A nanobody against the putative acetyltransferase SA2342

The target was SA2342, a putative acetyltransferase from Bacillota, possibly represented here by a single domain. Its site combined strand residues, including a histidine and a lysine, with glycine-rich loops bearing an aspartate.

Target sequence: MNVLKRIKKQIVLGLVNSVFQGTHAFGIKRTLLNCCEGIQIGMGTKIVTPIHVPGVSSLEIGENCWIGRDFSLEGNGKVHIGSNCDLAPAIVCVTGSHEIGDYNRRAGEGYNSGIGIGDGSWLGTRTIILPGIDIGKAVVIGAGSVVTKNLAEGSVYVGNPAKLMRKL

Starting nanobody: QVKLQESGGGLVQPGESLTLSCAVSVRSISGYRLGWYRQAPGKQREMVASIGINGFTDYLDSVKGRFTVSRDNTKNTVKLQMNSLKPEDTAIYYCNAFEVDDAIRYRYWGQGTQVTVSS

Co-folded model of the target and the binder:
Amino acid sequence: MNVLKRIKKQIVLGLVNSVFQGTHAFGIKRTLLNCCEGIQIGMGTKIVTPIHVPGVSSLEIGENCWIGRDFSLEGNGKVHIGSNCDLAPAIVCVTGSHEIGDYNRRAGEGYNSGIGIGDGSWLGTRTIILPGIDIGKAVVIGAGSVVTKNLAEGSVYVGNPAKLMRKL
Amino acid sequence: QVKLQESGGGLVQPGESLTLSCAVSVRSISGYRLGWYRQAPGKQREMVASIGINGFTDYLDSVKGRFTVSRDNTKNTVKLQMNSLKPEDTAIYYCNAFEVDDAIRYRYWGQGTQVTVSS
């Protein structure tokens, strides 16, 4: 991403997170965000800002989603959210991690791994998703959960670490 | 334990195509995020393409529209179709598998296959 495109992204994020902050102006915010390289937001999706999508990271969201306030993409990887998803406030998608290093520094060589969230999923407030996780279609995740494994479609998961509560 | 073997590298002219293939020695790759990385001389290894369990793909910006990653869970293979190759694509290409276990994330690598695009 060249310097001009990074500046444009910073300006757009500044606007949606200040002037257009909150639970309104969804059409304008979607249009502005879609001007950024690496951001694609489908028709009908509503984003409550602030939203954090840093630098060279990528965010793709399908159609007719609700993205609650304070969604955060951490790291430089890609997050893909399907269509008809409902994300409660303060969802964190962590795409960056480290190899486990030696005694002198446990955070070794850095890397990124993407995250996928299948269509129709409902994520409770303050859910944290770790790098490389794929969440299936129509998954329900309880508030405050930490997702450490891939989640099978059509099921309810809760806790830290998130565990299968029941199939739907 | 998890072994990855790349094939399909070689020397090509600019604008030509190559298909890389990776055989993964496990019972099933259906539980793995798979991908391709590359490393040019004097550079850091970089992600080129990845494909998740749900088929979701991600690409390095410079290869978008030219490269396509795919997986065949029945043959335990992952492929990288590389079209419109450029001299800057010259590198050793590594197959990668990413396994997620609650406590531990495992990254497995192949030995690499050389791709050279002459000028």

Residues are numbered sequentially along each chain, without an antibody scheme. Every structure and every effect on binding described here was predicted by computation, and none was measured. Each variant was made from the best design up to that point, the incumbent, and compared with it.

The first mutation was G31N in CDR1, where glycine only grazed target N150. Carrying G31N, the modelled complex appeared about as stable as the incumbent's, and glycine stayed. The asparagine formed a hydrogen bond to N150, perhaps worth little because both amides could bond to water instead.

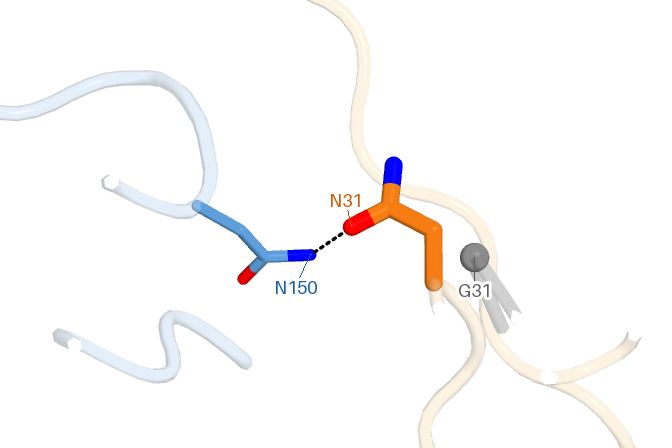
G31N beside target N150, with the old side chain gray, the new one orange and target residues blue. Only one of the repeated predictions is pictured each time, with dashes for its possible hydrogen bonds; the discussion ignores those that don't recur across predictions.

In CDR2, F56M replaced a ring that rested on target H80. The predicted consequence for complex formation was a loss, and the mutation was dropped. Methionine touched both H80 and G116 of the target, but its flexible chain may have cost more to hold in place than the ring.

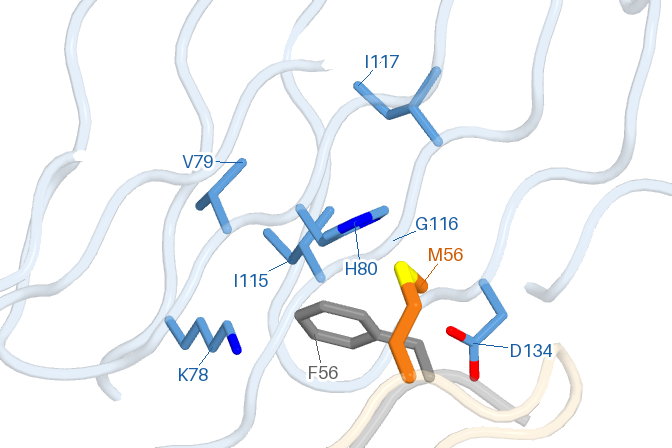
F56M near target K78, H80 and G116.

G52L added bulk in CDR2, where glycine had hardly reached target D134. Against the incumbent, the predicted advantage went to the variant, which took its place. Leucine packed against D134, while binder G31 and R33 gained hydrogen bonds to target N150 and the G132 backbone, respectively. Although a few other contacts disappeared, filling this space seemed to settle the neighboring loops.

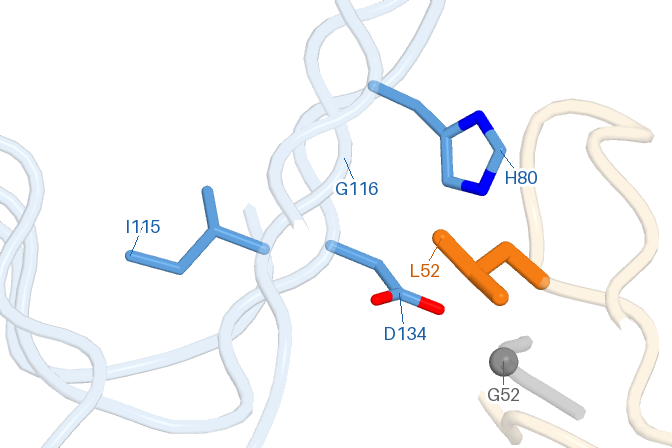
G52L among target H80, I115, G116 and D134.

D58E lengthened a CDR2 aspartate that lay against target K78 and H80, forming a salt bridge with the first and a hydrogen bond with the second. Computationally, this variant bound less favorably than the incumbent and was set aside. Glutamate scarcely met K78 and lost H80. The charge was unchanged, so the extra methylene had probably put the carboxylate out of register.

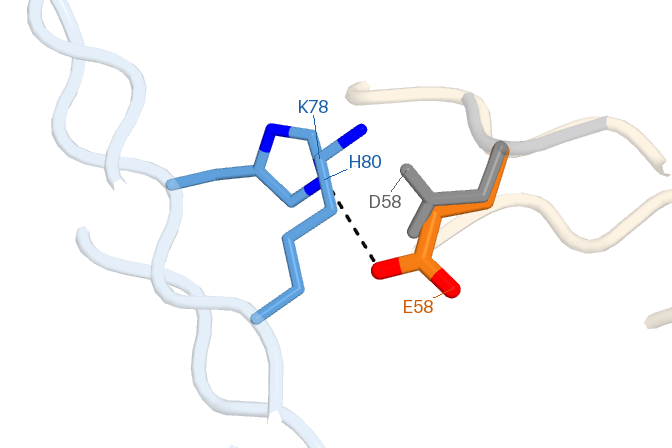
D58E beside target K78 and H80.

N54T altered a CDR2 asparagine that touched target G118 and hydrogen-bonded to the backbone of I135. Relative to the incumbent, the predicted interaction was neither clearly stronger nor weaker, and asparagine remained. Threonine kept the G118 contact without the hydrogen bond, suggesting that this bond contributed little.

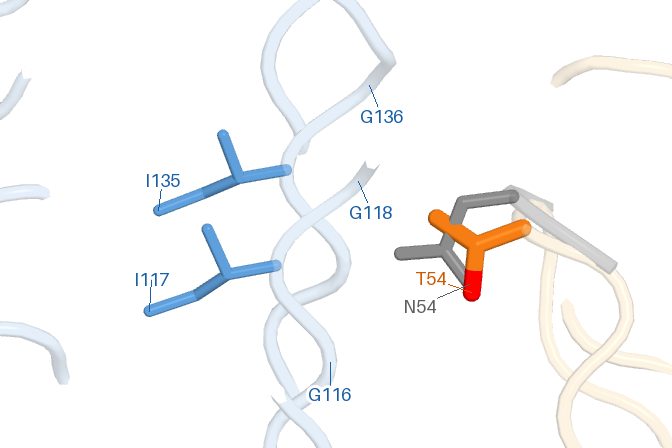
N54T near target G118 and I135.

F56L exchanged the ring, now lying across target H80, I81 and G82, for a branched aliphatic side chain. Its predicted effect was to weaken binding greatly, and the incumbent stood. No reliable pose emerged, so the cause could not be read from contacts. With leucine already at binder position 52, a second one may have been hard to accommodate.

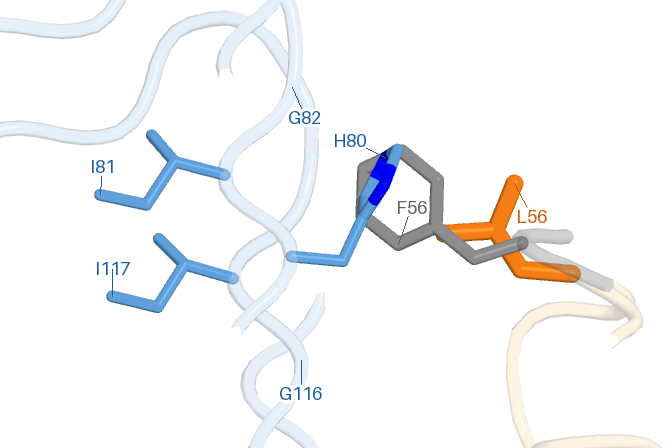
F56L near target H80, I81 and G82.

N54H put a ring in place of the asparagine that contacted target G118 and the I135 backbone. Carrying N54H, the modelled complex appeared less stable than the incumbent's, and the variant was discarded. Histidine spread over target G116, I117, G118 and K137 and hydrogen-bonded to the I117 backbone. These added contacts did not explain the loss, though the larger ring may have fitted with some strain.

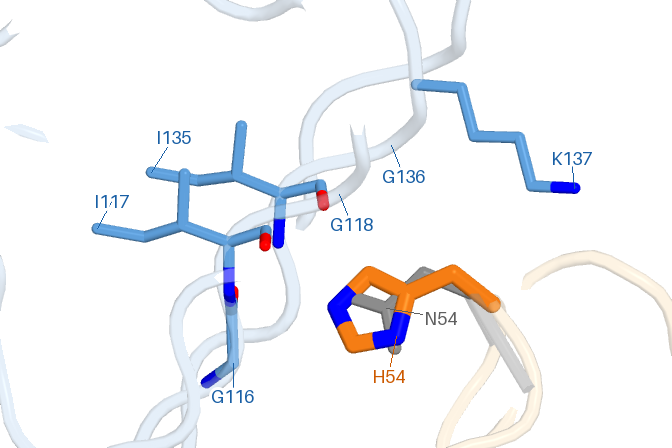
N54H near target G116, I117, G118 and K137.

R33Y replaced a CDR1 arginine that hydrogen-bonded to the target backbone at G114 and G132, formed a salt bridge with D134, and packed against G132 and D134. The predicted consequence for the complex was a large loss, so arginine stayed. The variant could not be placed with confidence. A neutral phenol presumably could not replace a guanidinium group, which pairs with a carboxylate while also donating hydrogen bonds to backbone carbonyls.

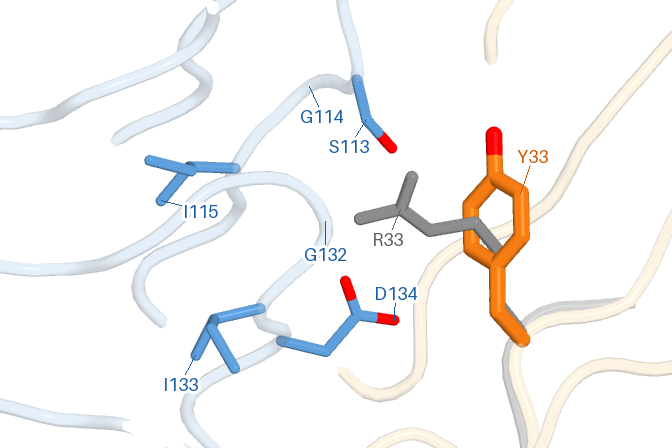
R33Y laid onto the earlier design's pose, near target G114, G132 and D134.

R33I tested a shorter, nonpolar side chain against the same target partners, G114, G132 and D134. In predicted binding, the incumbent held a wide advantage and was retained. Again there was no dependable pose. Isoleucine offers neither charge nor side-chain donors, and its failure alongside tyrosine suggested that packing alone could not satisfy this polar patch.

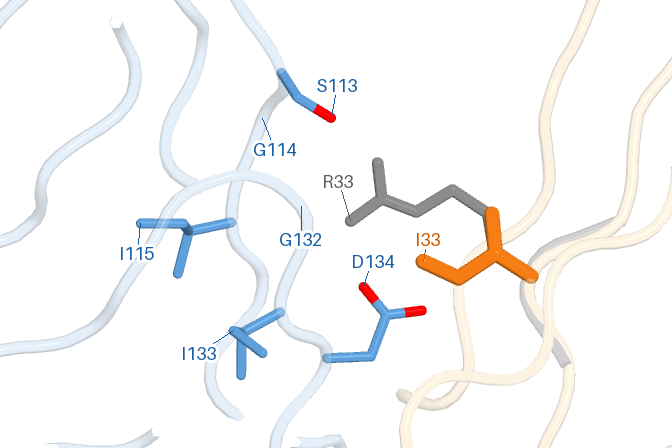
R33I laid onto the earlier design's pose, near target G114, G132 and D134.

L52V shortened the leucine that packed against target D134. Computationally, the variant bound far less favorably than the incumbent and was rejected. Valine still touched D134, but binder N54 lost target G118, and binder D58 lost both its packing and its hydrogen bond with target H80. Branching next to the backbone may have distorted CDR2 in a way that neither leucine nor glycine did.

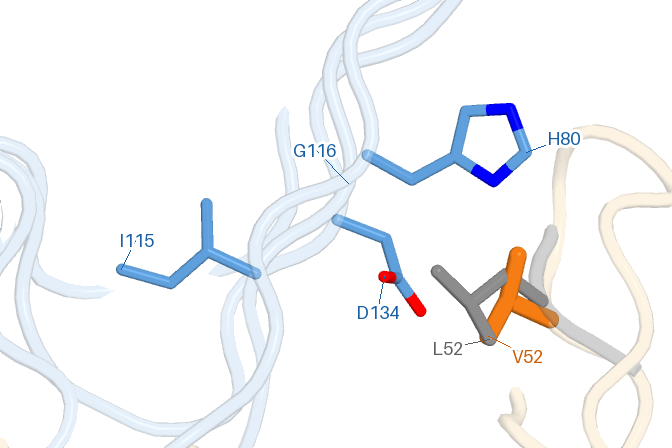
L52V among target H80, I115, G116 and D134.

N54I removed the amide that met target G118 and the I135 backbone. Relative to the incumbent, it left the predicted interaction about the same and was not adopted. Isoleucine packed on target G116 and I117. Binder R33 gained a hydrogen bond to the target's I133 backbone, while binder G31 lost its bond to N150 and F56 lost G82. Position 54 thus seemed to accept compact side chains, polar or not.

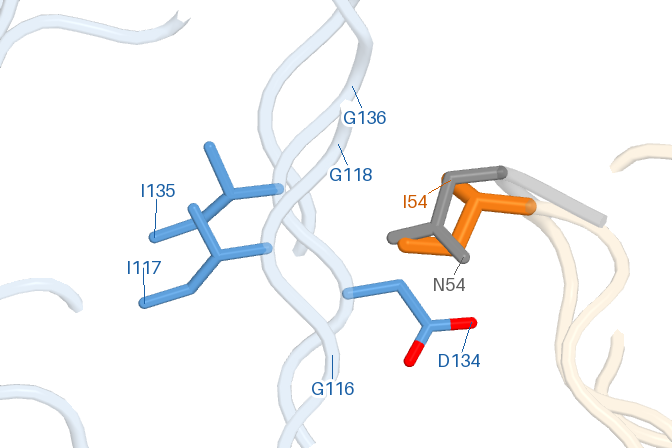
N54I near target G116, I117, G118 and I135.

In CDR3, A103G removed the methyl group from a residue whose backbone hydrogen-bonded to that of target T148. Its predicted effect was to strengthen binding, and the variant became the incumbent. Glycine kept the backbone bond. Elsewhere, binder I53 gained contact with target G136, and binder R105 lost a hydrogen bond to target Y111. Glycine may have allowed a more relaxed turn, but the contacts gave no clear explanation.

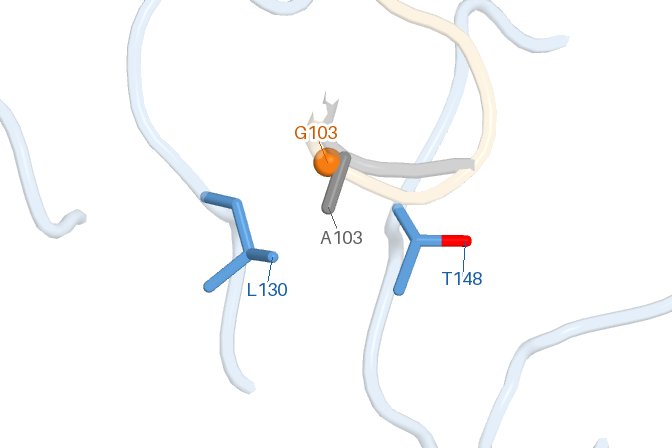
A103G near target L130 and T148.

I53F enlarged a CDR2 residue that lay along target D134, I135 and G136 and hydrogen-bonded to D134 through its backbone. Carrying I53F, the modelled complex appeared much less stable than the incumbent's, so isoleucine was kept. Phenylalanine preserved those contacts and reached target N150, while binder R33 stopped packing against D134. The ring may have been too bulky to let the neighboring arginine sit as before.

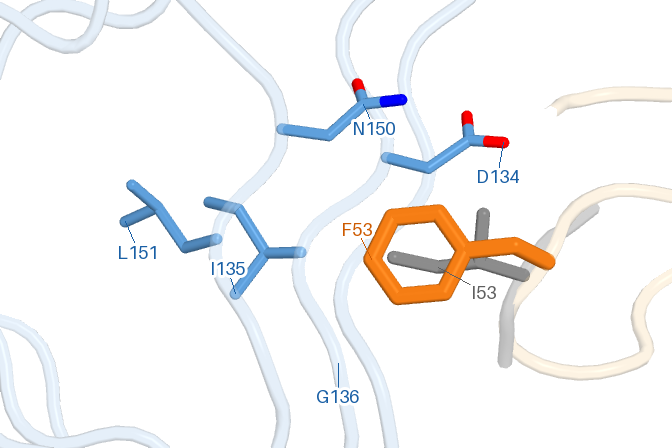
I53F near target D134, I135, G136 and N150.

L52G and F56L came together, removing the leucine that touched target D134 and replacing the ring on target H80, I81 and G82. The predicted consequence for complex formation was a gain, and the double variant became the incumbent. G52 only brushed D134, while L56 packed on H80, G82 and G116. Binder T57 gained a backbone hydrogen bond to H80, and I53 reached N150. In exchange, binder D58 drew near the like charge of target E60, and several contacts lapsed, including the bond from binder G103 to target T148.

Neither mutation could take the credit alone. F56L had fared very badly beside L52, and glycine at 52 had been inferior to leucine beside F56. The two positions probably shared space on the target, making the best choice at one depend on the other, although G103, absent from those earlier comparisons, may also have mattered.

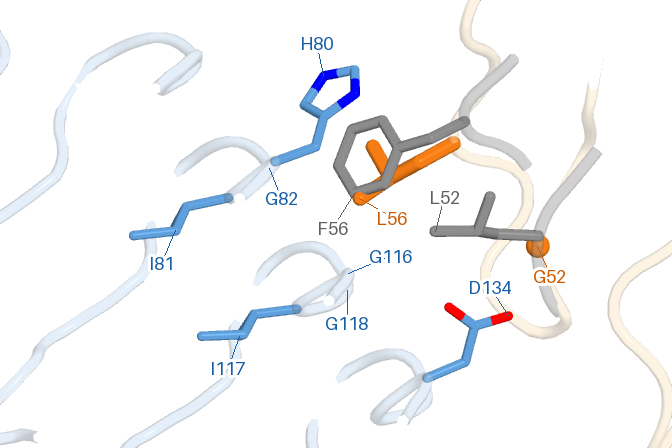
L52G and F56L near target H80, G82, G116 and D134.

I53R introduced a charge where isoleucine packed on target D134, G136 and N150 and made its backbone bond to D134. Against the incumbent, the variant was at a large predicted disadvantage and went no further. It yielded no trustworthy pose despite the nearby aspartate. Together with I53F, this suggested that the position had little room for a larger side chain.

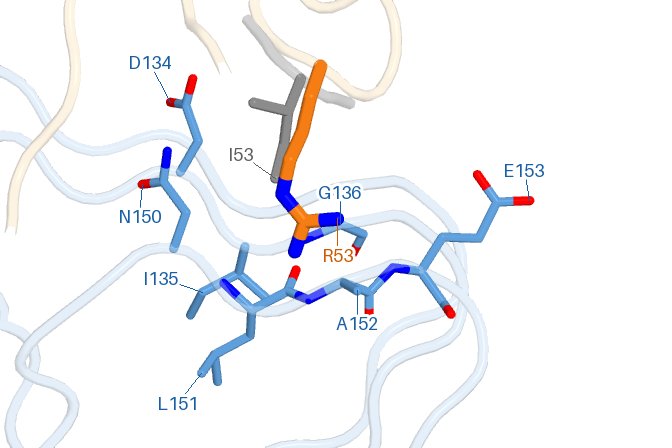
I53R laid onto the earlier design's pose, near target D134, G136 and N150.

R33K and D101G were combined. The arginine bonded to target D134 and the backbone of G114 and G132, whereas the CDR3 aspartate only skimmed target T148 and K149. Computationally, the pair bound far less favorably than the incumbent and was not kept. No convincing pose was found. Lysine retains the charge but lacks arginine's planar array of donors, which would fit the earlier losses at this position, yet glycine at 101 could also have loosened CDR3.

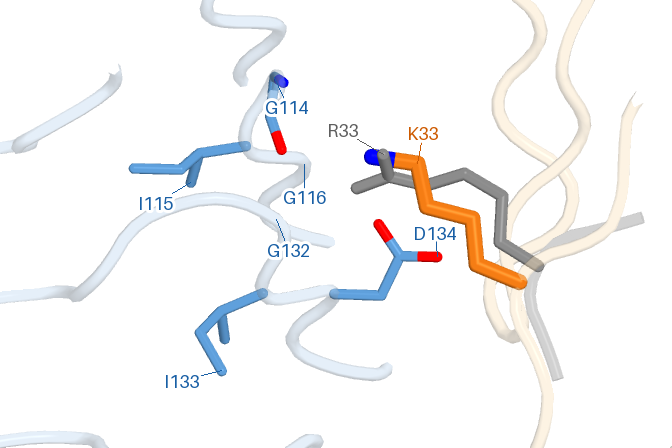
R33K near target G114, G132 and D134.

D101E lengthened the aspartate that lay at the fringe of target T148 and K149. Relative to the incumbent, the predicted interaction was essentially unchanged, and aspartate remained. Glutamate was just as peripheral, although binder R33 regained packing against target G132. The longer acid apparently found no useful partner.

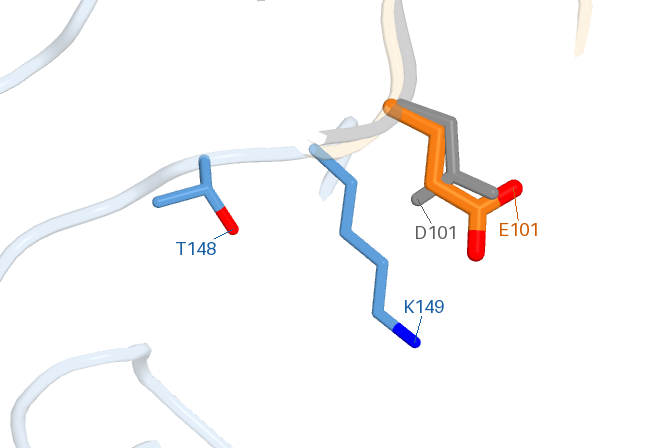
D101E near target T148 and K149.

The best design overall was the one produced by L52G with F56L. Because position 52 had returned to glycine, it differed from the start only by F56L and A103G. It was predicted to bind far better than the starting nanobody, with a confidently modelled interface.

Final nanobody: QVKLQESGGGLVQPGESLTLSCAVSVRSISGYRLGWYRQAPGKQREMVASIGINGLTDYLDSVKGRFTVSRDNTKNTVKLQMNSLKPEDTAIYYCNAFEVDDGIRYRYWGQGTQVTVSS

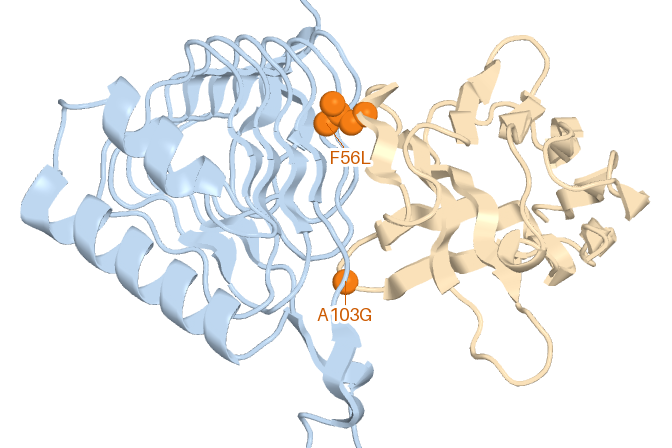
The whole final complex, with the target pale blue, the binder pale orange and side chains that differ from the start as orange spheres.

For this target, the predictions favored arginine at binder position 33, joining target D134 to the backbone of G114 and G132. They favored isoleucine at 53 along target D134, G136 and N150, and the short reach of aspartate at 58 toward target K78 and H80. Leucine at 56, against target H80, G82 and G116, was favored when paired with glycine at 52, and glycine was preferred to alanine at 103. The remaining CDR3 contacts were modelled but never varied: binder F98 and V100 on the target's G132 loop, D102 on T148, and R105 on E99 and Y111.

Position 54 tolerated asparagine, threonine or isoleucine, and neither asparagine at 31 nor glutamate at 101 made a clear difference. The predictions argued against replacing R33, enlarging I53 or lengthening D58, and against valine at 52, histidine at 54, and methionine or leucine at 56 alongside L52. Overall, they favored side chains sized to fit the target and their own neighbors over those that simply touched more of it.